Engineer: Our antibody Fv covers a mostly helical patch of glutaredoxin from Aeromonadaceae, where hydrophobic side chains lie among charged ones.

The target sequence is MSLPAVSDLNRLSLYMRPSCPYCVRVADFCGQAEIALENRNIAEGIHLEALMTGGGKRQVPCLQIIDDQGQSHWLYESLDIIGYLKQQFAI

The starting Fv is VH: QVQLVQSGAEVKKPGASVKVSCKASGYTFEIPSANWMRQAPGQGLEWMGWIRTFIDSITYADKFQGRVTFTLDTSISTAYMELSRLRSDDTAVYYCARESSDYYDEDSPKWGQGTLVTVSS VL: DVVMTQSPLSLPVTLGQPASISCRSSQSKKKKKLFTDLHWYLQKPGQSPQLLIYLVSNRAWGVPDRFSGSGSGTDFTLKISRVEAEDVGVYYCMQDVQFPYTFGQGTKLEIK

Modelled complex:
């Protein structure tokens, strides 16, 4: 199933841990591409609960993508996340 | 533990095509991506490209563009690589590999066992 | 294409002694753009390659702590603090920062 297209960064949130090397990979890409994602550190219980309920796996990084109808889509894997961001922001 | 099992060795003539399969076992309902590499006899490793289904992305290394096709059949957890217009310098062991960079579990990233493709006249 | 150059290509080592393998990238477009997508693989005789170190310095699951990776910019190093017989094989560095992804030529480690 295709992921929703977004052009607005406020529809994107990155579930992460600061010490996770794959999360750092995504953060480094975003810094270079000047994409400021909202970070949601799963050390905070509310973020871990949202990740488990929505994404279904305790795994980071994971990108939450909110579509036009307010529904969340959960994308795992650092290279998939980077690829999606490149597609959406023409990088 | 996830294992990638590849199809058996093949002998082909120049100009033919070959299709190598790569089946995931263990977690058989999820294979969202595959990388393909090859290694000519006595030589190093060469990346051929990848397929990533969640973002609808297929990338072929330029030297294989136009000759290689990657497909994925998620219903049987199997990735395929097809290389056409074979020449003798395509003789190599071909590997599939699961993207492991984002695993949070105990399993090591795995490459398939390799498929020898020999191209000879 | 980014060329990954390994040194040495052949590495005979006495059992129990340290070993060091270097890998240099032909490209880093900016000094500030860290080349963090650098990985090390070991191909033991007769086997498929296996991941040892990912993202410069992180050991893959089950890799002994005698293996370490370091580096920045274009220069990276794999170190083995004490070589054991099971470490024999060919070591490859690999970059996945830009297409096509590329491997170094390989470093064959042998017990002398």
């Amino acid at each position: 199933m295709s992921l929703p297209a977004v052009s607005d960064l406020n529809r994107l949130s990155l579930y992460m841990r600061p010490s996770c090397p794959y999360c750092v990979r995504v953060a480094d890409f975003c810094g270079q591409a000047e994409i400021a994602l909202e970070n949601r550190n799963i050390a905070e219980g509310i973020h871990l609960e949202a990740l488990m309920t929505g994404g279904g796996k305790r795994q980071v990084p994971c990108l939450q993508i909110i579509d036009d109808q307010g529904q969340s889509h959960w994308l795992y894997e650092s290279l998939d996340i980077i690829g999606y961001l490149k597609q959406q922001f023409a990088i | 533990q996830v294992q990638l099992v590849q199809s058996g060795a093949e002998v082909k003539k120049p100009g033919a095509s070959v299709k190598v399969s790569c089946k995931a076992s263990g977690y058989t309902f999820e294979i969202p991506s595959a990388n393909w590499m090859r290694q000519a006899p006595g030589q190093g490793l060469e990346w051929m490209g990848w397929i990533r289904t969640f973002i609808d992305s297929i990338t072929y290394a330029d030297k294989f563009q136009g000759r290689v096709t990657f497909t994925l059949d998620t219903s049987i957890s199997t990735a395929y690589m097809e290389l056409s217009r074979l020449r003798s310098d395509d003789t190599a062991v071909y590997y599939c590999a699961r993207e492991s960079s984002d695993y949070y579990d105990e399993d090591s990233p795995k490459w398939g066992q390799g498929t020898l493709v020999t191209v000879s006249s | 294409d980014v060329v990954m150059t390994q040194s040495p290509l052949s590495l005979p080592v006495t059992l129990g002694q340290p070993a060091s393998i270097s890998c240099r990238s032909s490209q880093s477009k900016k000094k500030k753009k860290l080349f963090t997508d650098l990985h090390w693989y070991l191909q033991k005789p007769g086997q498929s390659p296996q991941l040892l170190i990912y993202l410069v310095s992180n050991r893959a699951w089950g890799v002994p702590d005698r293996f370490s990776g370091s580096g920045s910019g274009t220069d990276f190093t794999l170190k083995i603090s004490r070589v054991e017989a099971e470490d024999v094989g060919v070591y490859y560095c690999m970059q996945d920062v830009q297409f096509p992804y590329t491997f170094g030529q390989g470093t064959k480690l042998e017990i002398k």

Analyst: All structures and effects on binding here are computed rather than measured. Numbering runs sequentially along each chain, with H: and L: marking the binder's heavy and light chains; target residues have no prefix.

Initially, CDR-H2 covers Leu75, Leu79, Asp80, Gly83 and Tyr84, while CDR-H3 reaches Tyr22. The light chain rests against Pro21 and Tyr22 and forms salt bridges with Arg25.

Engineer: I'm curious whether tryptophan in place of H:Ile55 holds the target more firmly than the starting design does.

Analyst: No, far less firmly, according to the prediction. This CDR-H2 isoleucine nestles against Leu75, Asp80, Gly83 and Tyr84, with a backbone hydrogen bond to Gln87. Tryptophan yields no reliable pose, so I can only infer that its rings are too bulky. The starting design remains our template, the one we build on.

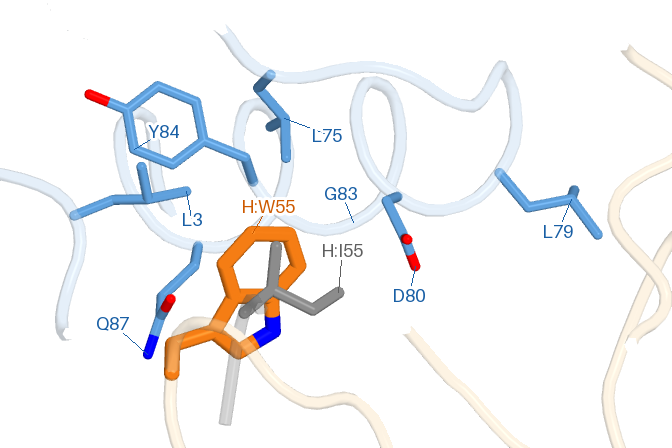
Tryptophan in place of H:Ile55, with the old side chain gray, the new one orange and target residues, including Leu75, Gly83 and Tyr84, blue. These views use one predicted model apiece and draw its polar contacts as dashes; the text counts only contacts that most of the models share.

Engineer: Would asparagine in place of H:Tyr104, with tyrosine in place of H:Pro109, improve on the template?

Analyst: Yes, a predicted improvement, and this becomes the template. In CDR-H3, H:Tyr104 only grazes Arg17, and the asparagine has no stable contact. H:Pro109 has none either, but its replacement hydrogen-bonds to Tyr22. H:Asp102 also gains contacts with Pro61 and Glu77, while H:Arg52 leaves Leu79. The bond to Tyr22 plausibly helps, though the two replacements share the credit.

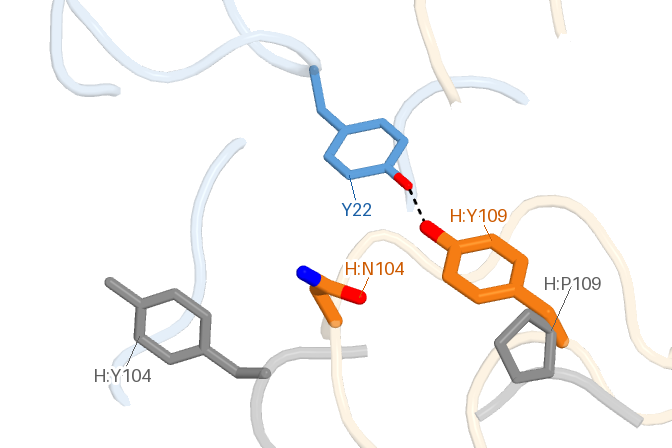
Asparagine in place of H:Tyr104 and tyrosine in place of H:Pro109, with target Tyr22 and the old binder overlaid on the new pose.

Engineer: Does glutamine in place of L:Thr36 weaken or strengthen binding?

Analyst: Neither; predicted binding is about steady. This CDR-L1 threonine skims Asp28, and the longer glutamine merely brushes Val24 as well. The template keeps threonine.

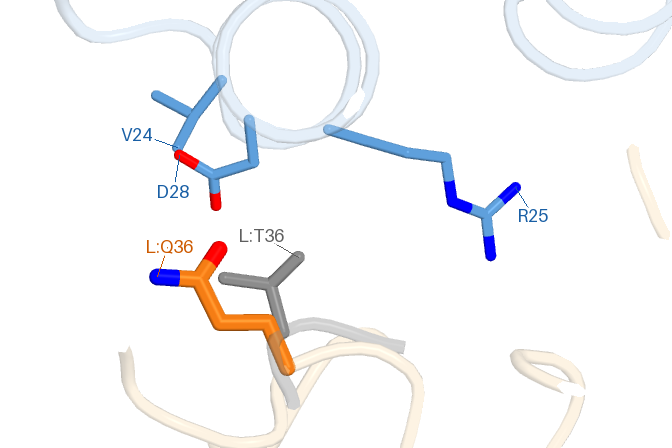
Glutamine in place of L:Thr36, with target Val24, Arg25 and Asp28.

Engineer: Leucine in place of H:Ile31 and aspartate in place of H:Tyr103: keep or toss?

Analyst: Keep; modelled binding improves, giving a new template. Neither residue at H:31, in CDR-H1, has a lasting contact. In CDR-H3, tyrosine packing against Gln59 gives way to an aspartate salt bridge with Arg17. H:Ser101 also engages Tyr22 and Glu77 as H:Asp102 loses contacts there. Charge pairing or this rearrangement may explain the gain, but neither replacement appears alone.

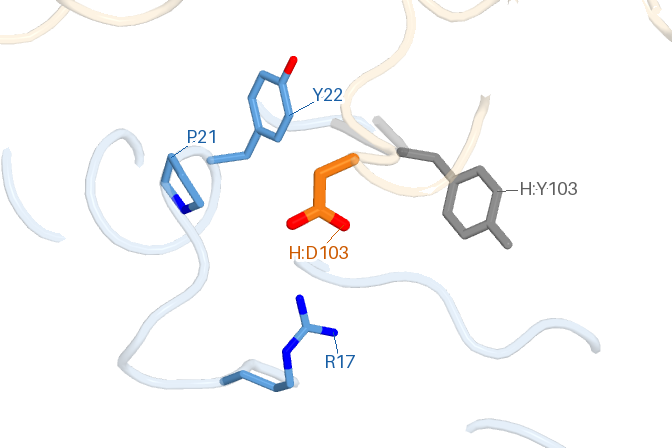
Aspartate in place of H:Tyr103, with target Arg17, Pro21 and Tyr22 and the old binder overlaid on the new pose.

Engineer: Is the target held more firmly with tyrosine in place of H:Arg52 and methionine in place of H:Tyr109?

Analyst: No, the predicted hold is far weaker, so the template stands. There, H:Arg52 in CDR-H2 forms a salt bridge with Asp80, and H:Tyr109 both packs against and hydrogen-bonds to Tyr22. The replacements remove the charge and the aromatic hydroxyl, respectively. Either loss could matter, but the variant has no trustworthy pose to inspect.

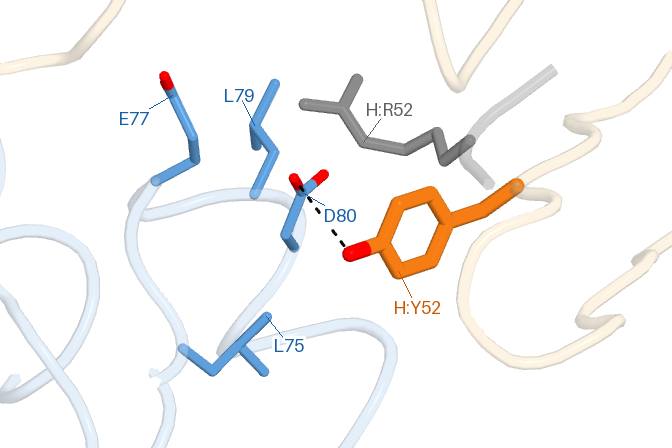
Tyrosine in place of H:Arg52, with target Leu75, Glu77, Leu79 and Asp80.

Engineer: Would switching to serine in place of L:Thr36 improve our binder?

Analyst: No, it's a lateral change in the prediction. Both side chains only brush Asp28, so threonine's extra methyl group seems to matter little. The template is unchanged.

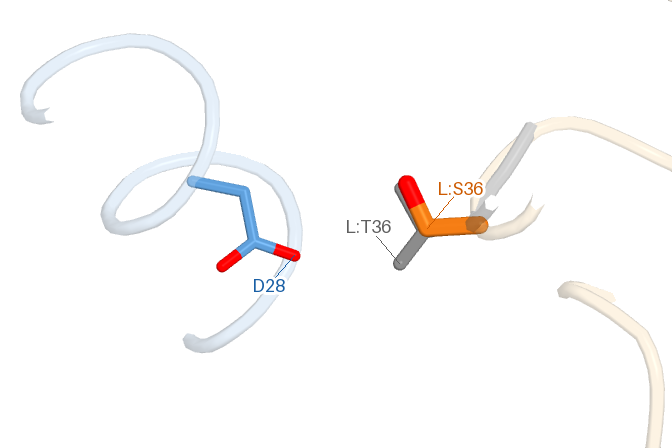
Serine in place of L:Thr36, with target Asp28.

Engineer: Does arginine in place of H:Phe54 weaken or strengthen binding?

Analyst: It strengthens predicted binding and joins the template. Both residues at this CDR-H2 position make only glancing contact around Leu3, Leu75 and Asp80, and the H:Asp103 salt bridge to Arg17 disappears, so the contacts don't explain the gain. A positive charge near Asp80 may be favorable.

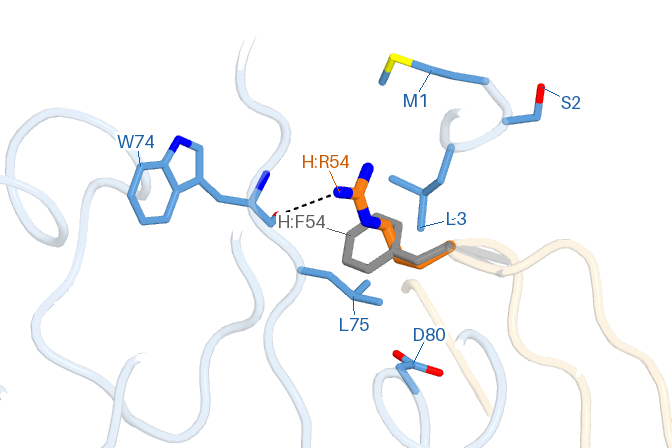
Arginine in place of H:Phe54, with target Ser2, Leu3, Leu75 and Asp80.

Engineer: Glycine in place of H:Arg54, plus serine in place of H:Asp103: keep or toss?

Analyst: Toss; computed binding worsens greatly. Both positions touch the target only lightly, before and after. Elsewhere, H:Ile55 loses its bond to Gln87, H:Ser101 loses contacts with Glu77 and Ser78, and H:Asp102 approaches the similarly charged Glu77. Glycine may loosen CDR-H2, though the serine could also be responsible.

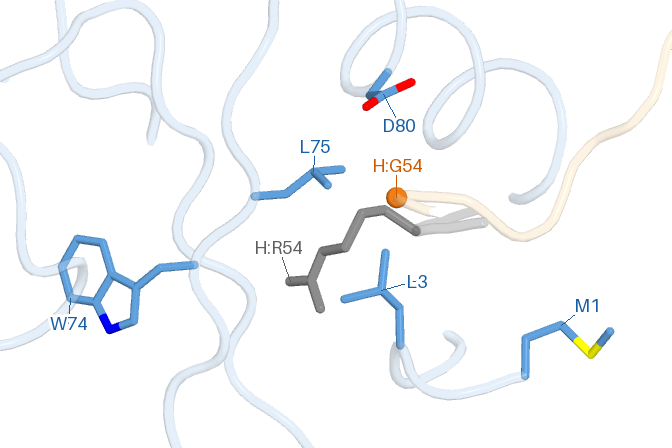
Glycine in place of H:Arg54, with target Leu3, Leu75 and Asp80.

Engineer: I'd like to know whether alanine in place of H:Ile55 grips the target more firmly than the template does.

Analyst: No, it is predicted to grip far less firmly, so isoleucine stays. Alanine still meets Asp80 but gives up Leu75, Gly83, Tyr84 and the backbone bond to Gln87. A restored salt bridge from H:Asp103 to Arg17 doesn't compensate. A lone methyl group apparently leaves this hydrophobic site underfilled.

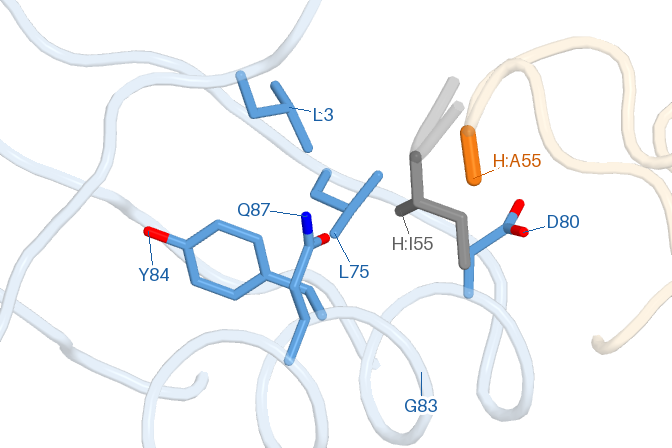
Alanine in place of H:Ile55, with target Leu75, Asp80, Gly83, Tyr84 and Gln87.

Engineer: Would phenylalanine in place of H:Arg54 and proline in place of H:Tyr109 improve on the template?

Analyst: No, restoring these starting residues is a predicted setback, and neither is kept. H:54 remains peripheral, while proline forfeits the packing and hydrogen bond with Tyr22. H:Ser101 also loses Tyr22 and its backbone bond to Glu77. That fits a useful role for H:Tyr109, although losing the arginine might alone account for the decline.

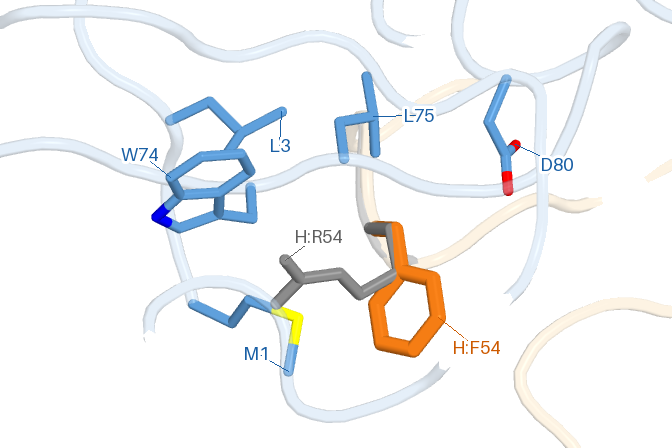
Phenylalanine in place of H:Arg54, with target Leu3, Leu75 and Asp80.

Engineer: Does glycine in place of H:Ser57 weaken or strengthen binding?

Analyst: It sharply weakens modelled binding, so serine stays. This serine only grazes Gln87, and glycine has no stable contact. However, H:Ile55 loses its bond to Gln87, H:Arg52 leaves Leu79, and L:His39 loses its bond to Arg25. I infer that serine supports the shape of CDR-H2, which the more flexible glycine may unsettle.

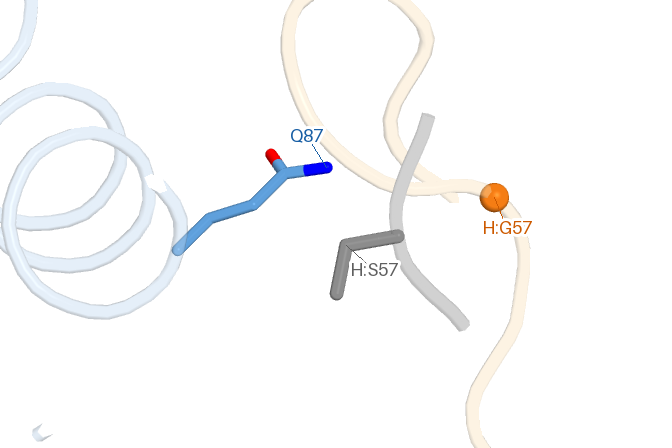
Glycine in place of H:Ser57, with target Gln87.

Engineer: Tryptophan in place of L:Asp96: keep or toss, binding-wise?

Analyst: Either; expected binding is about the same, and the template retains aspartate. This CDR-L3 position trades a salt bridge with Arg25 for packing against Leu79. L:His39 loses its bond to Arg25, while H:Asp103 regains Arg17. The new contacts may roughly offset the lost ones.

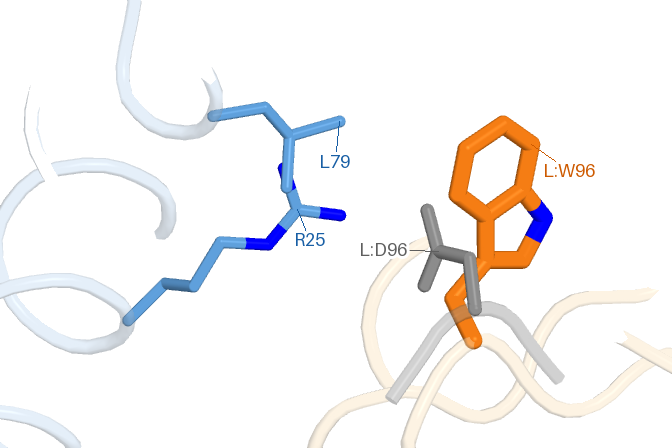
Tryptophan in place of L:Asp96, with target Arg25 and Leu79.

Engineer: I wonder whether asparagine in place of H:Ile55, with tyrosine in place of L:Asp96, leaves the target more firmly bound.

Analyst: No, far less firmly in the prediction, and both are dropped. Tyrosine replaces the salt bridge to Arg25 with a hydrogen bond and packing. Asparagine loses isoleucine's packing and backbone bond, barely reaching Asp80. It is similar in size but polar, making it the likelier cause, though this pair doesn't isolate it.

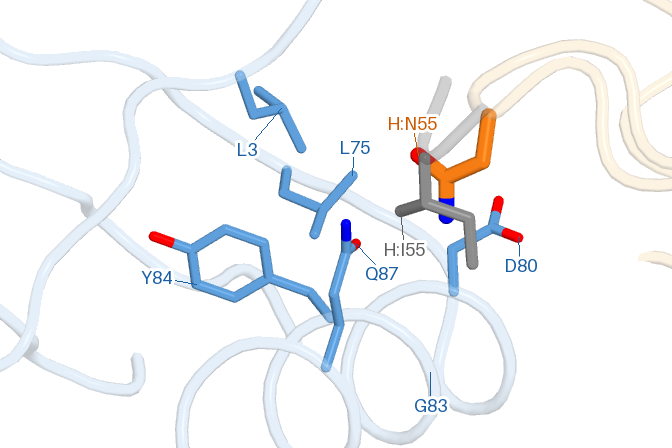
Asparagine in place of H:Ile55, with target Leu75, Asp80, Gly83 and Tyr84.

Engineer: Would a variant with phenylalanine in place of H:Arg54 and aspartate in place of H:Ser100 be an improvement?

Analyst: No, a computed setback, so the template holds. Contacts at H:54 stay faint. In CDR-H3, H:Ser100 skims Tyr22, Gln59 and Glu77, whereas aspartate lies against Leu79, an unpromising partner for a charge. H:Ser101 loses its packing, and H:Asp102 nears the negative Glu77. With the arginine also gone, the aspartate's own effect is uncertain.

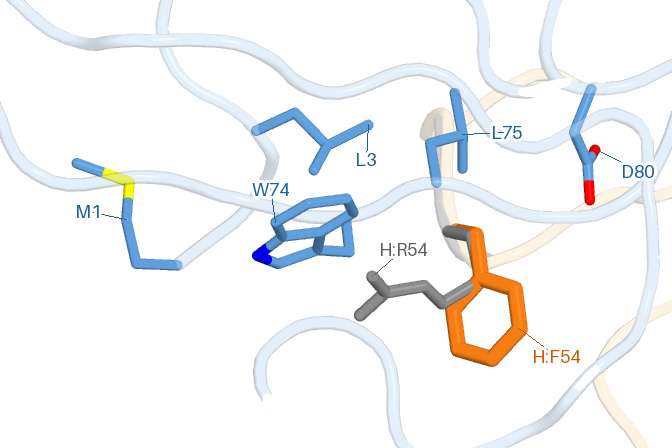
Phenylalanine in place of H:Arg54, with target Leu3, Trp74, Leu75 and Asp80.

Engineer: Do asparagine in place of H:Ser101 and serine in place of H:Asp102 weaken or strengthen binding?

Analyst: Neither; predicted binding stays about level, and the template is retained. H:Ser101 packs against Tyr22 and Glu77 and hydrogen-bonds to Glu77 and Ser78. Asparagine extends that packing to Ser78 and Leu79, with hydrogen bonds to Arg25 and Ser78. At H:102, packing against Gln59 fades to light touches, and elsewhere L:His39 loses its bond to Arg25. This looks like one polar network exchanged for a comparable one.

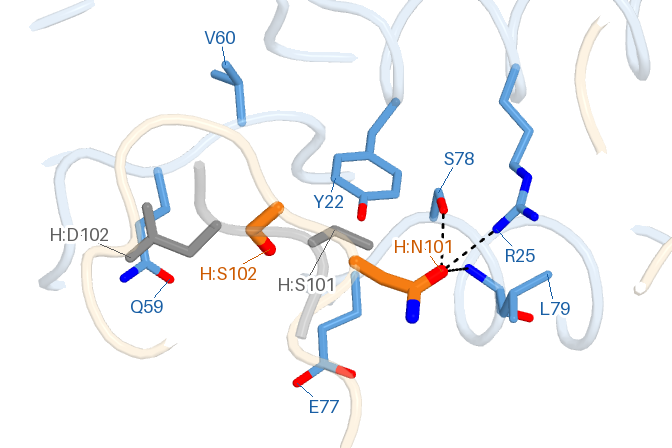
Asparagine in place of H:Ser101 and serine in place of H:Asp102, with target Tyr22, Arg25, Gln59, Glu77 and Ser78.

Engineer: Which design comes out best overall?

Analyst: The template carrying H:Leu31, H:Arg54, H:Asp103, H:Asn104 and H:Tyr109. It is predicted to bind far better than the start, with a confidently modelled interface.

Its sequence is VH: QVQLVQSGAEVKKPGASVKVSCKASGYTFELPSANWMRQAPGQGLEWMGWIRTRIDSITYADKFQGRVTFTLDTSISTAYMELSRLRSDDTAVYYCARESSDDNDEDSYKWGQGTLVTVSS VL: DVVMTQSPLSLPVTLGQPASISCRSSQSKKKKKLFTDLHWYLQKPGQSPQLLIYLVSNRAWGVPDRFSGSGSGTDFTLKISRVEAEDVGVYYCMQDVQFPYTFGQGTKLEIK

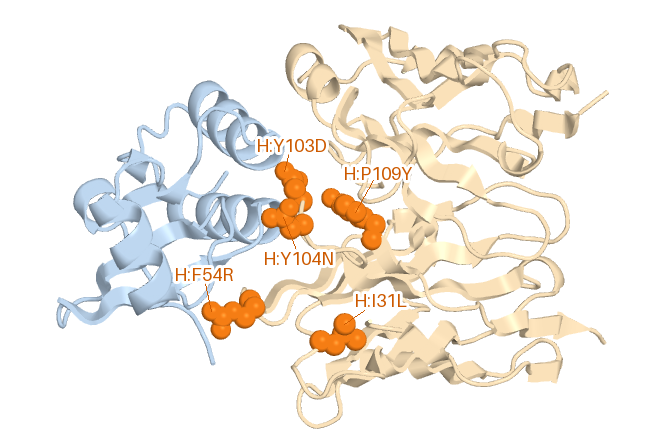
The whole final complex, with the target pale blue, the binder pale orange and side chains that differ from the start as orange spheres.

Engineer: So what does this target want from a binder?

Analyst: The predictions favor a medium-sized hydrophobic side chain at H:55, with isoleucine fitting against Leu75, Gly83 and Tyr84. Around it, they favor arginine at H:54 and serine at H:57, despite their sparse contacts. H:Arg52 pairing with Asp80 and H:Tyr109 meeting Tyr22 also look valuable, though that evidence comes from paired replacements.

A polar residue at H:101 suits Glu77 and Ser78. In the light chain, L:Tyr54 and L:Leu55 cover Pro21 and Tyr22, while L:Asp37, L:His39 and L:Asp96 engage Arg25. There is some latitude at L:36 and L:96. The predictions argue against bulky, tiny or probably polar residues at H:55, against introducing glycine nearby, and against giving up H:Arg52 and H:Tyr109 together.